# Substitutions in a minibinder against an MmcQ/YjbR family protein

The binder covered a surface of strands and loops on an MmcQ/YjbR family DNA-binding protein from Chloroflexota, where aromatic side chains lie between acidic and basic patches. All structures were modelled, and each gain, loss or tie in binding was computed rather than measured.

Target sequence: MTNQHFPHKATLDRLLLQLPGVQGGQAFGYPAYKIDRKIFLFVDGTGIAIKLPAARVQDLIASDDPAMGPLEVETGVVWREWVSIDRADPEDYAQDMPLVAESIEFVLSRR

Starting 70-residue binder: SRRRRFRMVLSKEQRRVVYEVVEEVKREGAEPYNVDDAVRRVKRRLRQRGDTFSDEVEEEIREFVEALLN

Co-folded model of the target and the binder:
Amino acid sequence: MTNQHFPHKATLDRLLLQLPGVQGGQAFGYPAYKIDRKIFLFVDGTGIAIKLPAARVQDLIASDDPAMGPLEVETGVVWREWVSIDRADPEDYAQDMPLVAESIEFVLSRR
Amino acid sequence: SRRRRFRMVLSKEQRRVVYEVVEEVKREGAEPYNVDDAVRRVKRRLRQRGDTFSDEVEEEIREFVEALLN
């Protein structure tokens, strides 16, 4: 049993596990969500990371939304097909559900 | 800035091999990429370097490859 606490996980479970075919799991020591056994979103710290095409990720990082950022997994290593999103209020992740839908489409297109 | 910290069993050198293989696979082929083949290539290179690895290391290799190729 992990002692790590992710205050936004309960909200994300509610938002994501109702979606057809989405399953909860773990990756990299973090709670994660999968479609067709492929990870498309994981929870880390107080934020989330969502898998999207690299061009879409760059557009989101360049947008007006201050919650958007690159996913730097170690110094100097950025995963180009992942966007980091950090929202202070867990309920505000509801506004990212269109991106979740985009991510599921993206991941499924690669099978 | 805030850096995400994964729980990483793989060493920095082992992760570098993962990234190298992933980039090679992307350059060689069109989607969908063959995750099983990429994992086999990573394992082969690590064994050639003298590495042995536990089930946890093997699982993490697959997790990294999947996150980058799927």

Residues belong to the binder unless assigned to the target.

## 1. F64M

F64M gave stronger predicted binding than the starting design and was carried forward. In helix 3, F64 had rested against target F28 and W79. Methionine kept only the W79 contact, while M8 settled against both rings and F6 gained a backbone hydrogen bond with target V73. The slimmer, flexible side chain may have made room for the N-terminal loop.

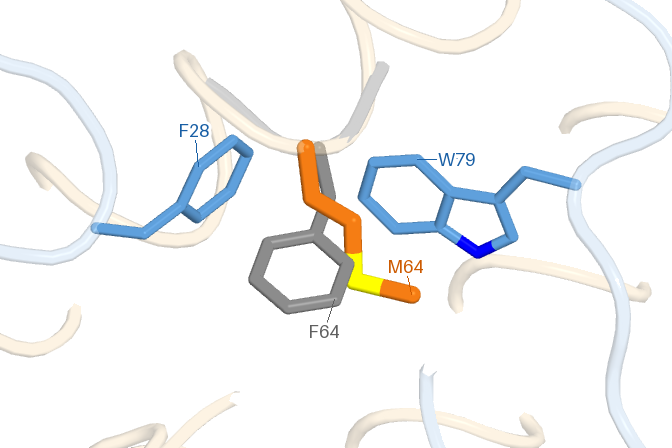
F64M beside target F28 and W79, with the old side chain gray, the new one orange and target residues blue. In every panel, a dashed line is a polar contact in that particular model; only those that persist from model to model count as bonds in the text.

## 2. A67N

With A67N, predicted binding was much weaker. This helix 3 alanine had nestled against target F28, W79 and W82. Asparagine reached target I39 but lost the tryptophans, including a backbone hydrogen bond to W82, and the binder shifted. The site probably could not accommodate a larger, polar group.

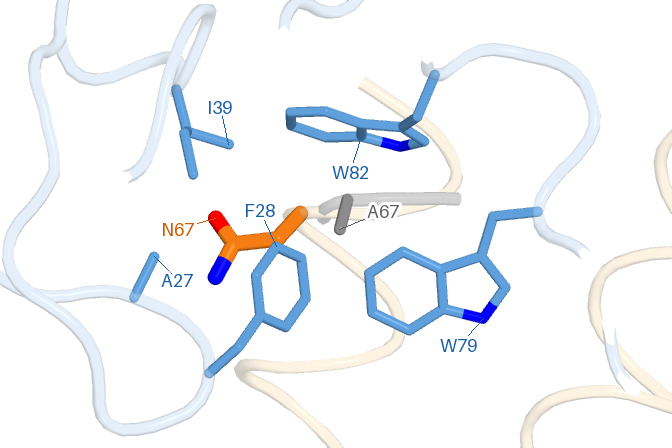
A67N among target A27, F28, I39, W79 and W82.

## 3. R15M/E23Q

R15M/E23Q, both in helix 1, left predicted binding about the same and was not kept. Methionine replaced the salt bridge to target E74 with packing against that residue, and position 23 made no lasting contact in either form. A positive charge at position 15 thus appeared dispensable, at least in this pairing.

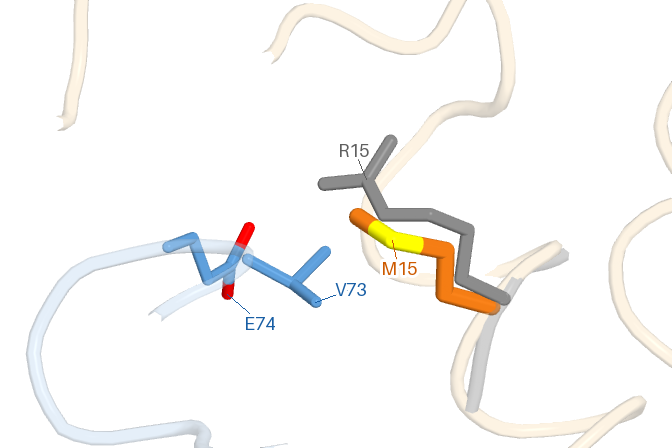
R15M near target V73 and E74.

## 4. L69D

L69D weakened predicted binding sharply. Leucine, at the end of helix 3, had only grazed target R110. Aspartate formed a salt bridge with it, but E31 lost its own bridge and packing there. The new charge may simply have competed with an existing partner.

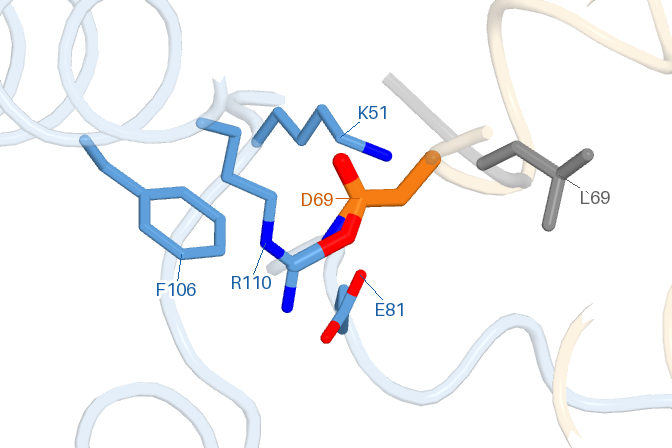
L69D with target K51, E81, F106 and R110.

## 5. R4H/A67D

Predicted binding was far weaker for R4H/A67D. In the N-terminal loop, histidine gave up the arginine's contact with target G45. D67, like asparagine earlier, traded target W79 and W82 for I39 in a shifted pose. Placing a charge among aromatic rings was plausibly costly, although the effects of the substitutions could not be separated.

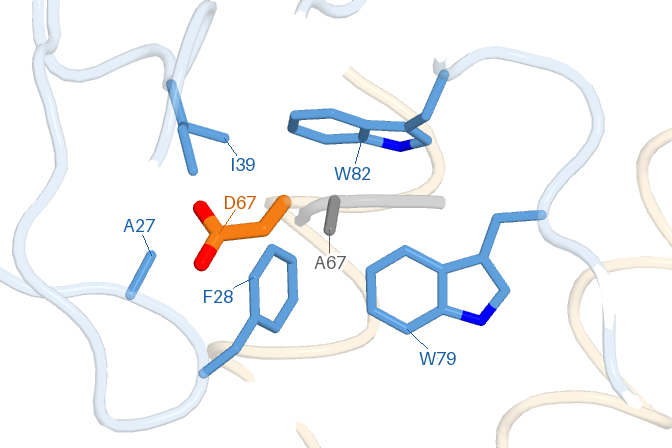
A67D among target A27, F28, I39, W79 and W82.

## 6. E31P/N70G

E31P/N70G strengthened predicted binding and, together with M64, formed the best design so far. Proline in the loop at position 31 stayed against target R110 without the salt bridge. The C-terminal glycine kept backbone hydrogen bonds to target K51 and R110 but released target K38. E66 then paired with K38, and its backbone bonded to K51. Glycine may have cleared the way for E66 while proline stiffened the loop, but neither was tested alone.

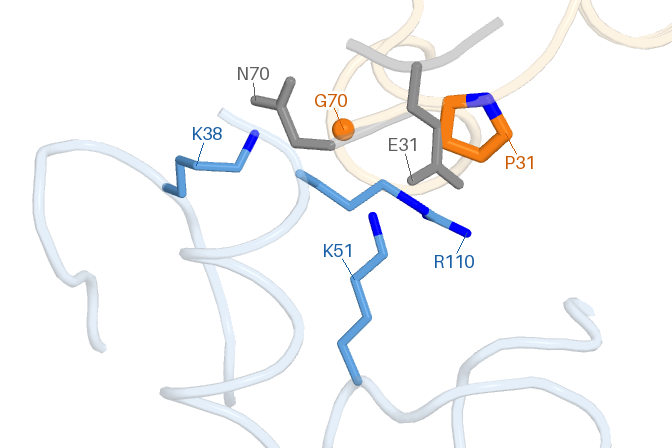
N70G and E31P with target K38, K51 and R110.

## 7. P32E/L69H

A large drop in predicted binding followed P32E/L69H. P32 had lain against target R110 and R111, but glutamate held neither despite its complementary charge, and neighbouring P31 also left R110. H69 stayed peripheral, as leucine had been. Disruption of the proline loop was a possible cause, though position 69 had already proved sensitive.

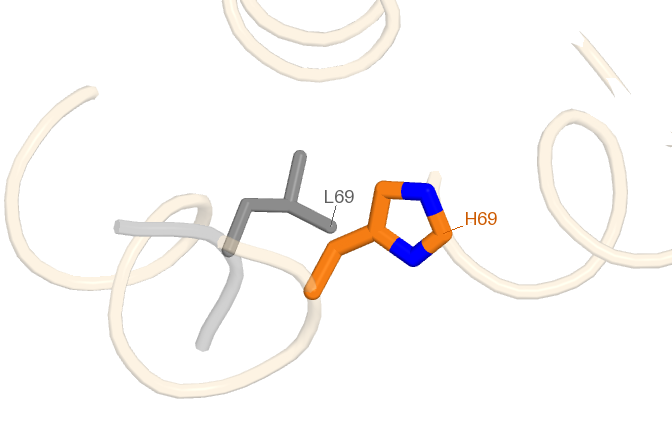
L69H, with no target residue close enough to be drawn.

## 8. R15V

R15V made predicted binding much weaker. The salt bridge to target E74 disappeared, and valine found no steady partner. Since methionine had reached E74 and been tolerated, length seemed to matter more than charge. Valine's branched side chain is also less suited to a helix.

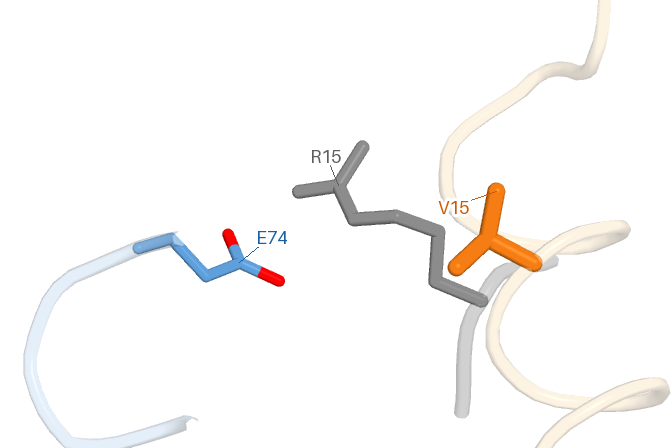
R15V and target E74.

## 9. M64Y

Predicted binding was weaker with M64Y. Tyrosine touched target F28 and W79, as the original phenylalanine had, while M8 lost F28 and F6 lost its backbone bond to target V73. This reversal supported the idea that a ring at position 64 crowds the N-terminal loop.

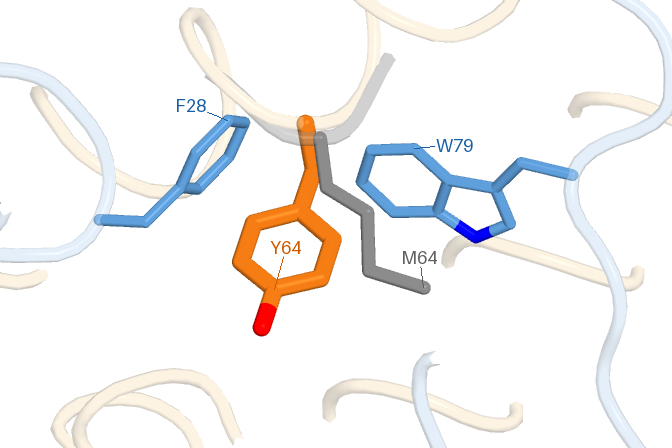
M64Y beside target F28 and W79.

## 10. G70D

G70D lowered predicted binding. Aspartate took over the salt bridge to target K38 from E66, and the terminal backbone lost its hydrogen bonds to target K51 and R110. An exchanged ion pair apparently did not repay the loss of those anchors.

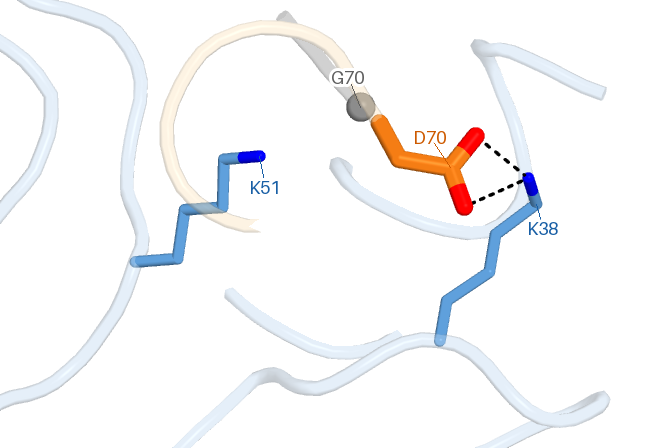
G70D near target K38 and K51.

## 11. R15K/P31W

The R15K/P31W candidate had weaker predicted binding. Lysine preserved the salt bridge to target E74, and tryptophan still leaned on target R110. Elsewhere, E66 lost its bonds to target K38 and K51. The bulky ring may have unsettled this basic patch, but a contribution from lysine could not be excluded.

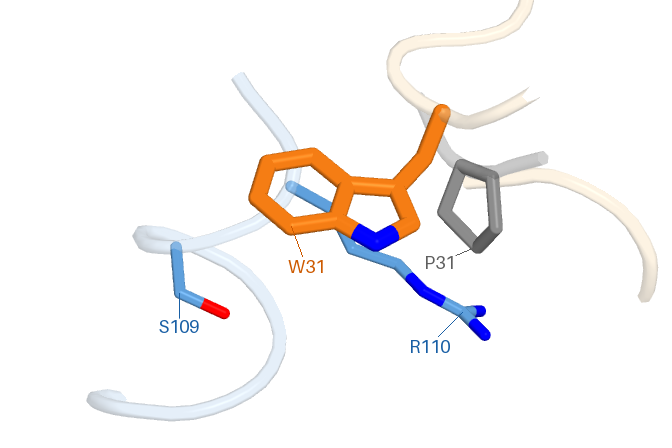
P31W beside target S109 and R110.

## 12. R4E

With R4E, predicted binding fell steeply. Arginine had made only glancing contacts, including with target D44 and E72. Glutamate made no steady contact, and the binder moved, separating P31 from target R110 and breaking the hydrogen bond from Y19 to target W79. Removing a positive charge from this acidic region probably contributed, as it may have with histidine.

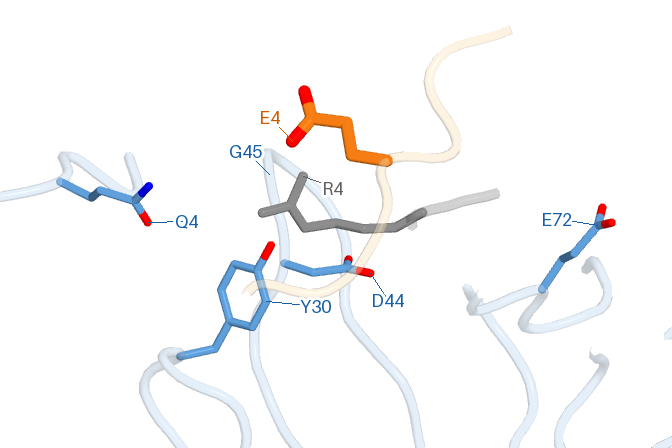
R4E with target Q4, Y30, D44, G45 and E72.

## 13. P31Y/G70N

P31Y/G70N resulted in weaker predicted binding. Tyrosine added a hydrogen bond to target R110. The restored asparagine lay against target K38 but lacked glycine's backbone bond to target K51, and E66 lost both lysines. As with aspartate, a side chain at position 70 seemed to displace E66, although tyrosine may have shared responsibility.

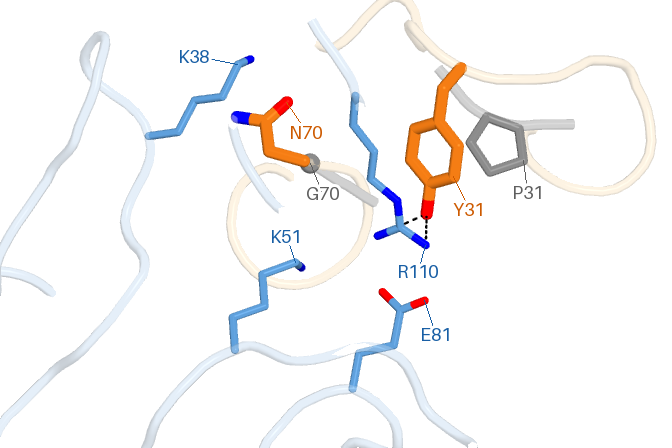
G70N and P31Y with target K38, K51, E81 and R110.

## 14. R5V/R7Y

Predicted binding became far weaker with R5V/R7Y in the N-terminal loop. R5 had stretched along target V73 and E74 and hydrogen-bonded to target T75, whereas valine only brushed this loop. Y7 gained a backbone bond to target Y30, which arginine had scarcely reached, but the pose shifted. Lost reach and lost charge were both plausible causes.

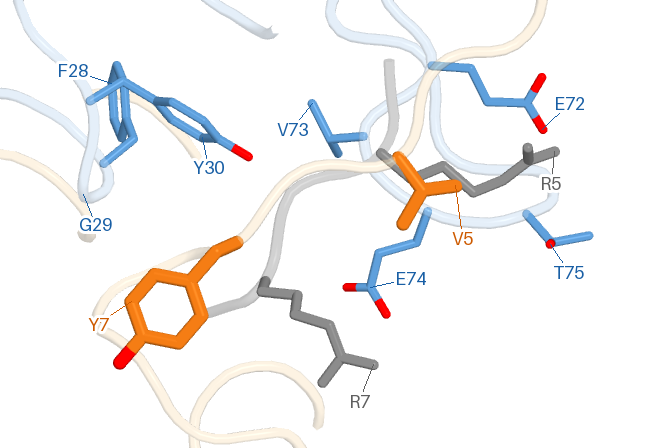
R5V and R7Y along target F28, G29, Y30 and E72 to T75.

## 15. E60D

E60D greatly weakened predicted binding. Glutamate in helix 3 had hardly met target F28, while aspartate pressed against it and hydrogen-bonded to its backbone. The binder shifted, losing the Y19 bond to target W79 and the P31 contact with target R110. The shorter side chain may have gained its local contact at the expense of the overall fit.

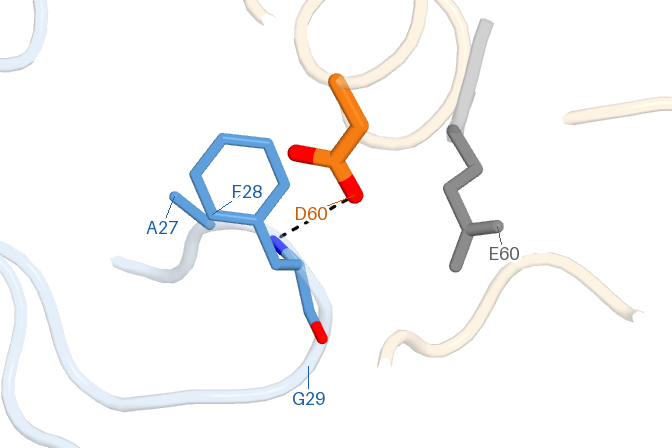
E60D near target A27, F28 and G29.

## 16. R2V/R3I

Predicted binding was essentially unchanged by R2V/R3I, which was not carried forward. R2 had no steady partner, and valine only skimmed the surface. Isoleucine replaced the salt bridge from R3 to target E72 with packing against target E72 and E74, while R5 lost its bond to target T75. The tip of the N-terminal loop appeared tolerant of nonpolar side chains.

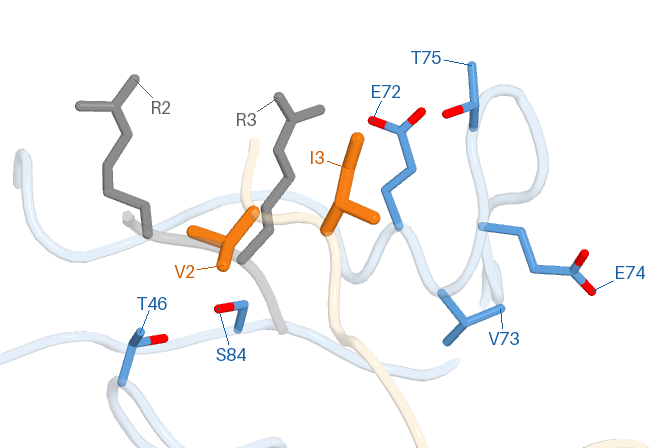
R3I and R2V near target T46, E72 to T75 and S84, with the old binder laid onto the new pose.

## What the predictions favor

The best design overall came from candidate 6 and carried E31P/F64M/N70G. Its interface was modelled with confidence, and its predicted binding was much stronger than that of the starting design.

Final sequence: SRRRRFRMVLSKEQRRVVYEVVEEVKREGAPPYNVDDAVRRVKRRLRQRGDTFSDEVEEEIREMVEALLG

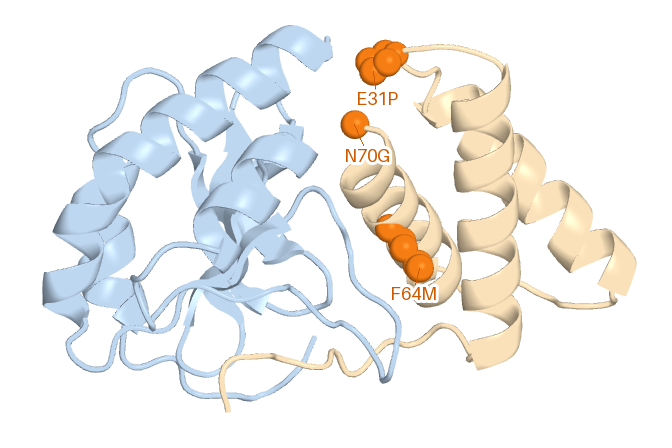
The final complex, with the target pale blue, the binder pale orange and side chains that differ from the start as orange spheres.

The modelled interface centred on target F28 and W79, covered by F6, M8, Y19, E63, M64, A67 and L68. Here the predictions favored flexible methionine over a ring at position 64, and small alanine over larger polar residues at 67.

Along the acidic side, around target D44, E72 and E74, they favored retaining the arginines at positions 4, 5 and 7, though only R4 was changed alone. Position 15 did best with a side chain long enough to reach target E74, while positions 2 and 3 were permissive.

At the basic patch of target K38, K51, R110 and R111, the favored arrangement was prolines at 31 and 32, with a terminal glycine that left K38 to E66. The predictions argued against rings at 31, aspartate at 60, 69 or 70, and more generally against new contacts that displaced established ones.